# Designing a nanobody against mesencephalic astrocyte-derived neurotrophic factor homolog

The target is the mesencephalic astrocyte-derived neurotrophic factor homolog from Rhabditida.

Target sequence: MLAGFAALLLIAGSALAQQKPCEVCVKVLTDAMAKVPEAEKSKPDSITKVIREHCKDTRNKDHKFCFYIGALPESATSIMVDVSKPLSWSMPPEKVCEKLKAKDAQICELKYDKPLDWKNIDLKKMRVKELKNILNEWGEVCKGCTEKSEFVKKIEELKPKYVKEEL

Starting nanobody, numbered sequentially along its chain: QVQLVESGGGLVQAGGSLRLSCAASGYTSGIDIMGWFRQAPGKEREGVAAMDVESDRTLYADSVKGRFTISRDKGKNTVYLQMDSLKPEDTATYYCAAIYFRGSSPYTIHWGQGTQVTVSS

Co-folded model of the target and the binder:
């Protein structure tokens, strides 16, 4: 496990992956901007609309980022102008995210969880809390489960649906 | 389904403090955000403070930064809103919310019943 760097980590079955600065921010903005028609890429209002529509379909950490920037109706604050305006100037997502970090570092501190090493994992050795987190990331519930073995069985049943998809 | 119960509201003079509590029970597994919202008469409900329950990161509306603090008890599924330096403009019904960012379905929000905060001049 470990991610490169400045003194943090690590655990390893896998090669260490260096986490990119503001990785969730960069990913979400990159994916959203790919959906903006070329003719609309200089229009902040069009970019805002596309980001908000993109955010409706996001999950997990991407959705948390969307919540934090005000792209969801229930967000506590909105900084969408600080996102859409620089994007409309053709500023790349990486630089936009750096500027957002200067305004509110909490937005850039979202990180994706480390991928589980599914080929080497032993679910039976994991804690029940960790097994529940796997199900939560998939949006699944183990109804009526009380014993670890039931959580393990549920995860094994669902594994082909989620693990073979692009990771 | 999750149940949210707010408490701690009341009447306070400007400059005073209150501490709201929100106890979550029932289906609490998978909550991503615990947050506080408020609604004043004639206004739309607005977000006040939110906490990411995985990382303990907090987010505040600009109007309450430096005056309000969201926190939680480790392991008890209870979130608090400490409100200091209260102003008449903070008068509202305050709602606790639990937000789930589920994988294959749209996010969901569960609301508490609300607790009244009234700040007199």
């Amino acid at each position: 496990m470990l991610a490169g760097f400045a003194a943090l980590l690590l655990i390893a079955g896998s090669a260490l992956a260096q986490q990119k600065p503001c990785e969730v921010c960069v990913k979400v903005l990159t994916d959203a901007m790919a959906k903006v028609p070329e003719a609309e890429k200089s229009k902040p209002d069009s970019i805002t609309k596309v980001i908000r529509e993109h955010c409706k379909d996001t999950r997990n950490k991407d959705h948390k980022f969307c919540f934090y920037i005000g792209a969801l109706p229930e967000s506590a604050t909105s900084i969408m102008v600080d996102v859409s305006k620089p994007l409309s100037w053709s500023m790349p997502p990486e630089k936009v995210c750096e500027k957002l970090k200067a305004k509110d570092a909490q937005i850039c501190e979202l990180k994706y969880d480390k991928p589980l090493d599914w080929k080497n994992i032993d679910l039976k050795k994991m804690r029940v809390k960790e097994l529940k987190n796997i199900l939560n990331e998939w949006g699944e519930v183990c109804k009526g489960c009380t014993e670890k073995s039931e959580f393990v069985k549920k995860i094994e049943e669902l594994k082909p649906k989620y693990v073979k998809e692009e990771l | 389904q999750v149940q949210l119960v707010e408490s701690g509201g009341g009447l306070v003079q400007a400059g005073g403090s209150l501490r709201l509590s929100c106890a979550a029970s029932g289906y609490t597994s998978g909550i991503d955000i615990m947050g506080w919202f408020r609604q004043a008469p004639g206004k739309e409900r607005e977000g006040v403070a939110a906490m990411d329950v995985e990382s303990d990161r907090t987010l505040y509306a600009d109007s309450v930064k430096g005056r309000f603090t969201i926190s939680r008890d480790k392991g008890k599924n209870t979130v608090y809103l400490q409100m200091d330096s209260l102003k008449p403009e903070d008068t509202a019904t305050y709602y606790c919310a639990a937000i789930y960012f589920r994988g294959s379905s749209p996010y969901t929000i569960h609301w508490g019943q609300g607790t009244q905060v009234t700040v007199s001049s």

Every structure and outcome here reflects how a structure prediction model sees the interface, and none is a laboratory measurement.

## The loops around target K64, F67 and Y68

Problem: How does the starting binder respond to D52A+F101N+I109R?

Solution: The mutant is predicted to bind far worse and is dropped. In CDR2, D52 forms a salt bridge with target K64 and a hydrogen bond to Y68. In CDR3, F101 lies against target N60, H63, K64 and F67, and I109 against target E74. The mutant has no reliable pose, but losing both a charge pair and a nonpolar ring is plausibly costly.

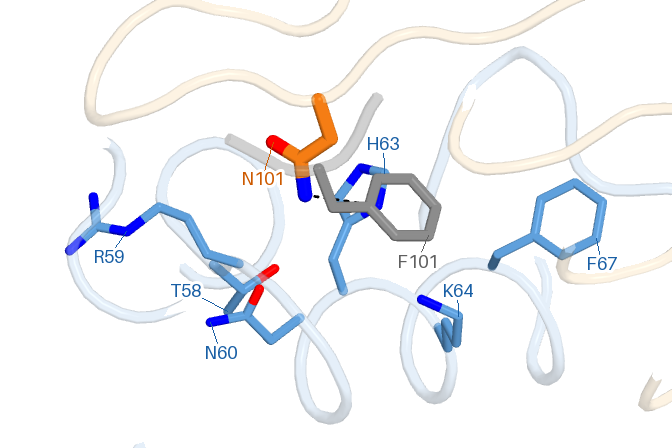
F101N beside target H63, K64 and F67, with the old side chain gray, the new one orange and target residues blue. These views use one predicted model apiece and draw its polar contacts as dashes; the text counts only contacts that most of the models share.

Problem: What follows from S29Y+D52E+E54D+R57F in CDR1 and CDR2?

Solution: It ranks far lower, so the start stays. Binder S29 and R57 only graze the target, whereas D52 and E54 both pair with target K64. Exchanging the acids preserves charge but alters reach, which may matter, though the new aromatic rings could also be responsible. The mutant's placement is too uncertain to tell.

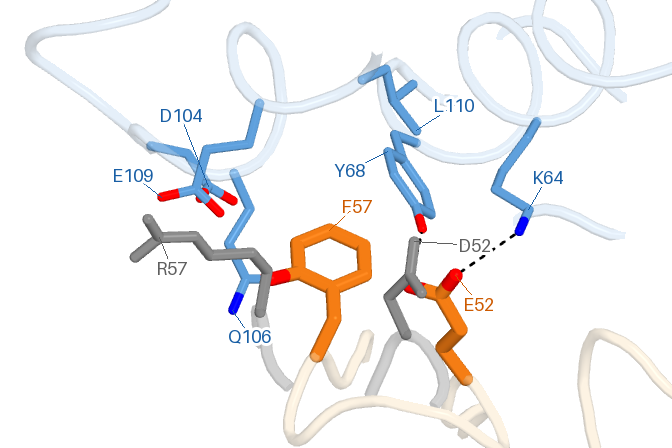
R57F and D52E near target K64, Y68 and Q106.

Problem: How does D52G+R102Q+Y107A compare with the start?

Solution: Predicted binding is far worse, and the mutant is discarded without a dependable pose. Binder R102 has little contact to lose. However, glycine removes the acid facing target K64, and alanine removes a CDR3 ring that rests on target H63, L72 and E74. Either loss could contribute.

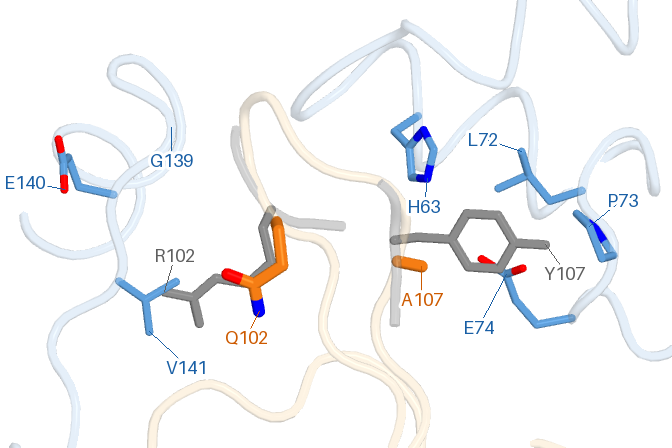
Y107A and R102Q with target H63, L72, E74 and E140.

Problem: What is the effect of D32Q+A50V+R57N+F101R?

Solution: This mutant ranks far below the start and is set aside, its position unresolved. Originally, binder D32 lies against target K64, while A50 and F101 share target F67. A bulkier valine and a charged arginine may fit poorly around that nonpolar ring.

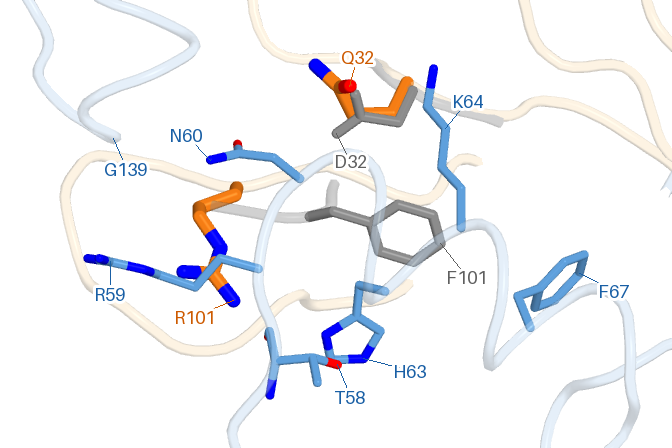
F101R and D32Q, overlaid on the earlier pose, near target H63, K64 and F67.

Problem: Where does Y27W+F101E+G103Q rank?

Solution: It ranks lower, leaving the start as the best design so far. Binder Y27 touches target V141, and the backbone of G103 hydrogen-bonds to target R59. No trustworthy new pose emerges, but glutamate seems a poor substitute for the nonpolar surface that F101 offers target F67.

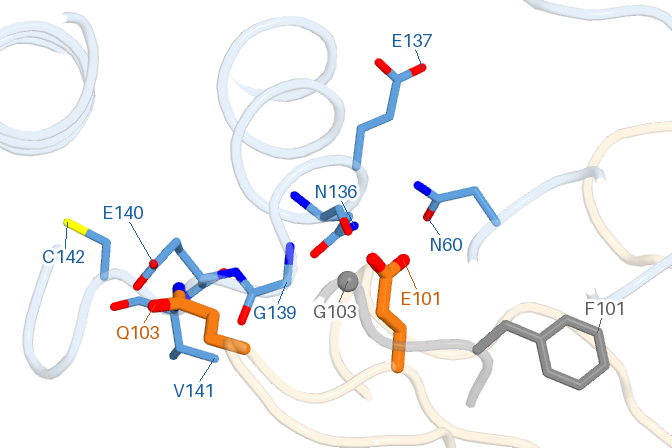
F101E and G103Q, overlaid on the earlier pose, with target N60, N136 and V141.

## CDR3 between target H63 and V141, and the CDR2 edge

Problem: What happens with R57I+R102Y+Y107L?

Solution: The mutant is predicted to bind far better and becomes the best design so far. Two arginines that hardly reach the target give way to side chains that pack: I57 against target Y68 and Q106, and Y102 against target V141. As the pose shifts, L107 meets target F67 and E74, while binder D32 and A50 lose contacts. Added nonpolar packing probably helps, although no replacement is tested alone.

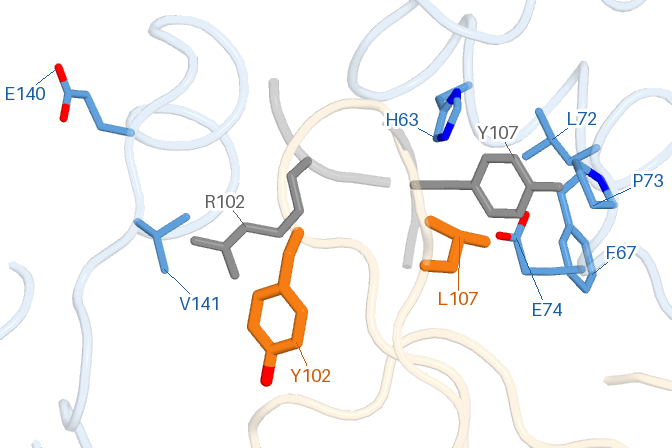
Y107L and R102Y among target F67, E74 and V141.

Problem: How does this design fare with I57V+Y102P+G103S?

Solution: Its rank is essentially unchanged, and the replacements are not kept. V57 retains target Q106 but loses Y68. P102 trades packing on target V141 for a backbone hydrogen bond with N60, and S103 bonds to target E137. The binder shifts, with D32 replacing E54 in a salt bridge to target K64. Gains and losses appear to cancel.

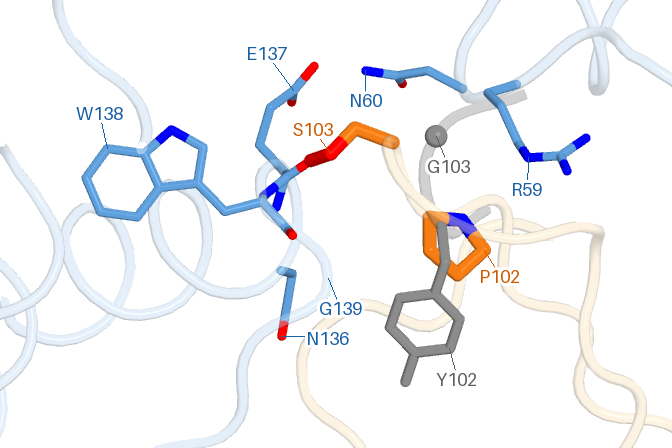
Y102P and G103S near target N60 and E137, with the old binder overlaid on the new pose.

Problem: What does T58R+F101M+S105P do?

Solution: It ranks higher, and all three replacements carry forward. M101 keeps the ring's contacts with target H63, K64 and F67 and adds a backbone hydrogen bond to N136. R58 retains only the backbone bond to target Q106, and P105 makes no lasting contact. Binder A50 also regains target F67. Flexible methionine and rigid proline may together help CDR3 settle.

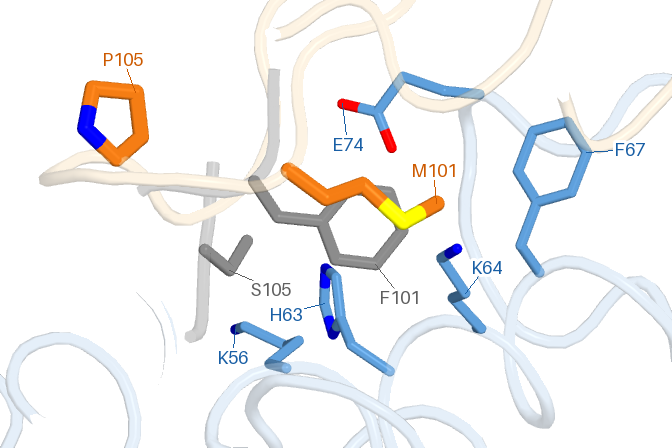
F101M and S105P with target K56, H63, K64 and F67.

Problem: What comes of I33V+D52N+I57M+P106G?

Solution: The mutant is predicted to bind far worse and is dropped, with no clear pose. Asparagine lacks the charge that D52 presents to target K64, and valine shortens a side chain touching target F67. Glycine may also loosen CDR3 where P106 rests on target R59 and H63. These possible costs cannot be separated.

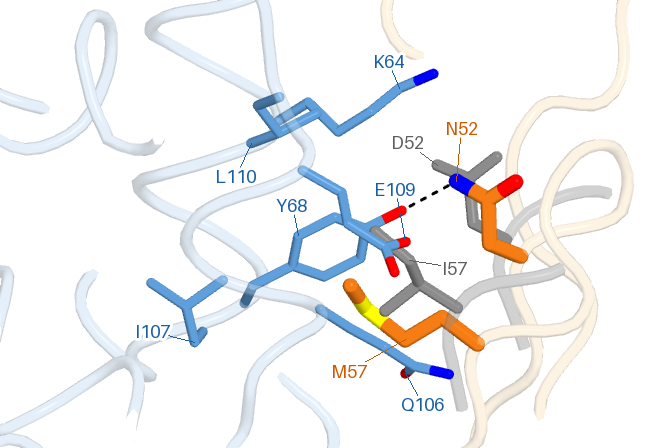
I57M and D52N beside target K64, Y68 and Q106.

Problem: How does A50M+L59V+L107Y compare with the best design so far?

Solution: It ranks far lower and is not kept. M50 reaches target A76 as well as F67, while the shorter V59 loses target F67. The restored Y107 touches target H63 and L72, where leucine touches H63 and E74. Despite added contacts elsewhere, the changed side-chain sizes may spoil the fit around target F67.

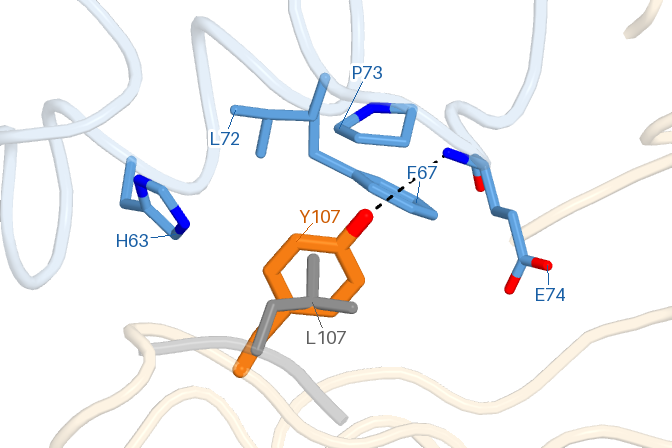
L107Y among target H63, F67, L72 and E74.

Problem: What results from S29D+Y100F+S104P+P106M?

Solution: Predicted binding is better, making this the best design so far. P104 packs against target V141, which serine only brushes, and M106 keeps target R59 and H63 while reaching N136. Binder Y102 gains target L135 and F151, and binder E54 pairs with target R127. Fuller coverage of this nonpolar patch is a likely reason. Positions 29 and 100 have no steady contacts before or after, so their part is unexplained.

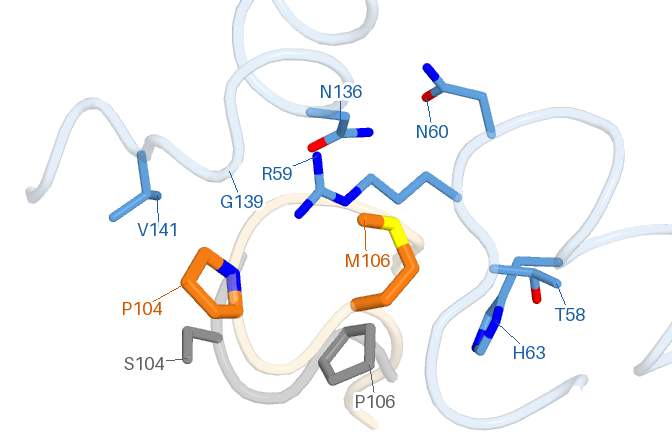
P106M and S104P with target R59, H63, N136 and V141.

## The target's L135, V141 and F151 patch and its Y68 side

Problem: Where does I33V+L59F+Y102W leave the design?

Solution: It ranks far lower, and the mutant is discarded. Y102 lies against target K132, L135, V141 and F151 and hydrogen-bonds to the backbone of C142, whereas W102 retains only K132. Tryptophan is larger and lacks the hydroxyl, so it may not fit. Meanwhile, V33 scarcely reaches target F67 and F59 leaves it, so both patches lose packing.

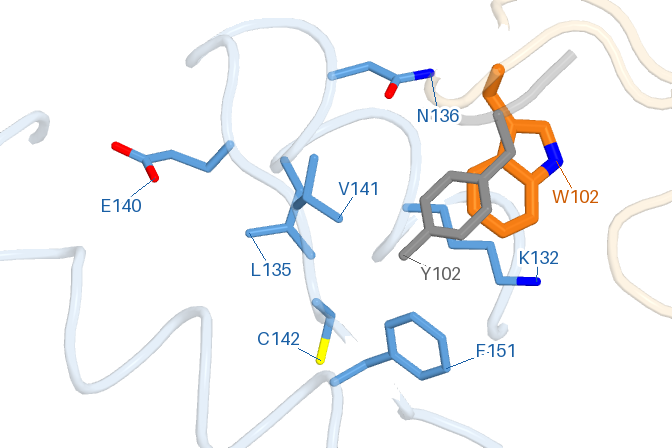
Y102W beside target K132, L135, V141, C142 and F151.

Problem: What is predicted for D52V+Y102E+P104Y?

Solution: Binding is expected to be far worse, so nothing carries forward. The mutant cannot be placed with confidence. Valine cannot reproduce the bonds from D52 to target K64 and Y68, and glutamate would bring a charge to the nonpolar target residues around Y102. Both are plausible penalties.

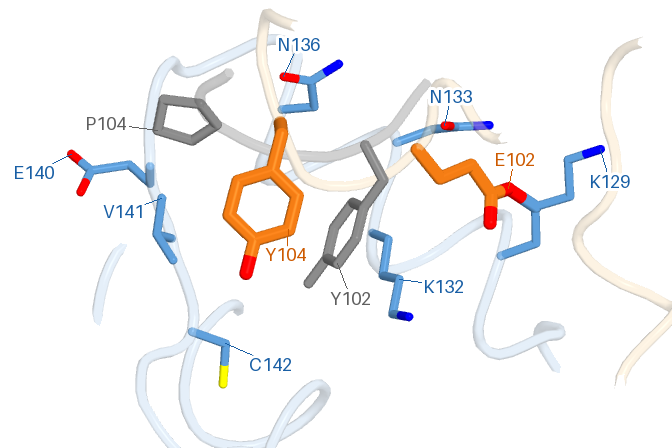
Y102E and P104Y near target K132, N136 and V141.

Problem: How does G30Y+D52Y+G103I+P104R fare?

Solution: It falls far below the best design so far and is dropped, without a convincing pose. Tyrosine at 52 removes the charge facing target K64. Larger residues may also distort the CDR3 turn, where G103 bonds through its backbone to target N136 and P104 touches target V141.

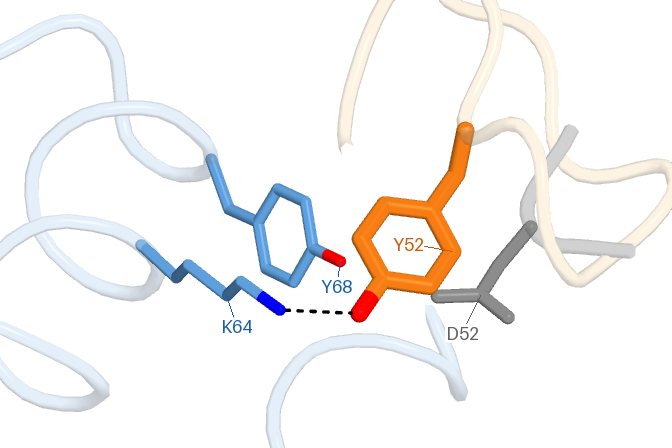
D52Y with target K64 and Y68.

Problem: What changes with E54D+P104R+L107F?

Solution: The mutant is predicted to bind far worse and is set aside. D54 pairs with target K64 and K129 instead of R127. R104 exchanges packing on target V141 for a hydrogen bond to the G139 backbone, and F107 exchanges target H63 for L72. Binder Y102 also loses target F151. The new polar bonds apparently do not repay the disturbed packing.

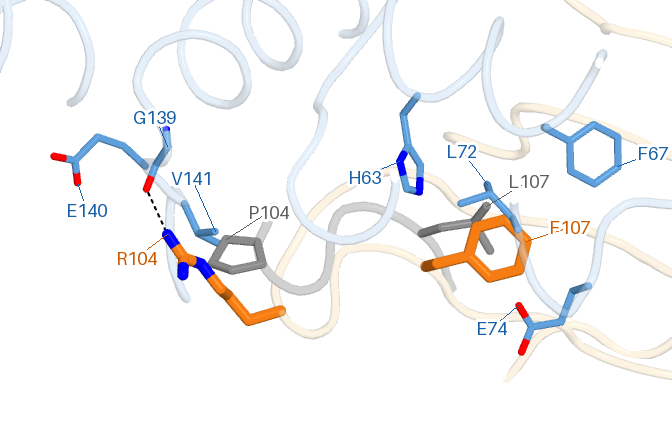
L107F and P104R near target H63, F67, L72, G139 and V141.

Problem: How does I57K+Y102R+P104R rank?

Solution: It ranks far lower, and the best design so far stands. K57 keeps target Y68 and Q106 and adds a salt bridge to D104. In a shifted pose, however, R102 leaves the nonpolar patch for target N60, N133, N136 and E137, and R104 loses target V141. Arginines seem poorly suited to covering that patch.

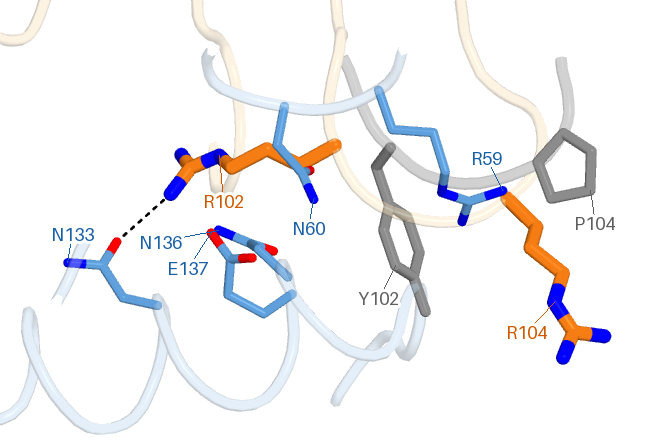
Y102R and P104R near target R59, N60, N133 and N136, with the old binder overlaid on the new pose.

## The whole interface

The best design overall carries S29D+R57I+T58R+Y100F+F101M+R102Y+S104P+S105P+P106M+Y107L. It ranks far higher than the start, and its interface is predicted with confidence.

Final sequence: QVQLVESGGGLVQAGGSLRLSCAASGYTDGIDIMGWFRQAPGKEREGVAAMDVESDIRLYADSVKGRFTISRDKGKNTVYLQMDSLKPEDTATYYCAAIFMYGPPMLTIHWGQGTQVTVSS

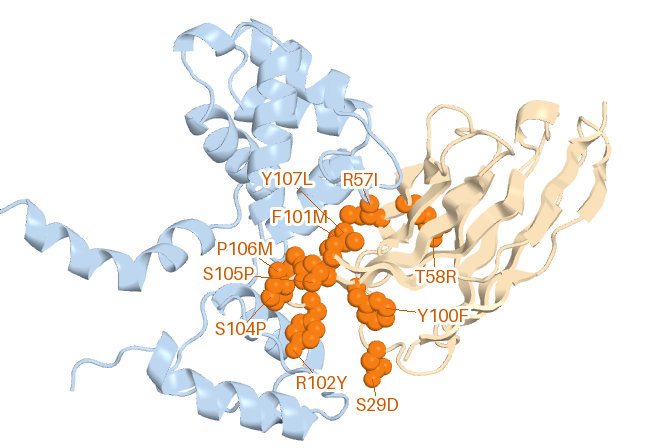
The final complex, with the target pale blue, the binder pale orange and side chains that differ from the start as orange spheres.

Because replacements always come in groups, preferences at single positions are inferences. The predictions favor aspartate at binder position 52, facing target K64 and Y68. Every mutant that changes it ranks far lower, even with glutamate or asparagine.

Around target H63, F67 and Y68, they favor closely fitted nonpolar side chains: binder I33, A50, I57, L59, I99, M101, M106 and L107. At target L135, V141 and F151, they favor binder Y102, which combines a ring with a hydrogen-bonding hydroxyl, followed by G103 and P104. A mutant with proline at 102 holds level in an earlier design, so tyrosine is not the only option.

The predictions argue against polar or charged residues at 101, charges at 102, arginine at 104 and extra bulk at 50 or 107. They also give little reason to trade established nonpolar packing for another salt bridge.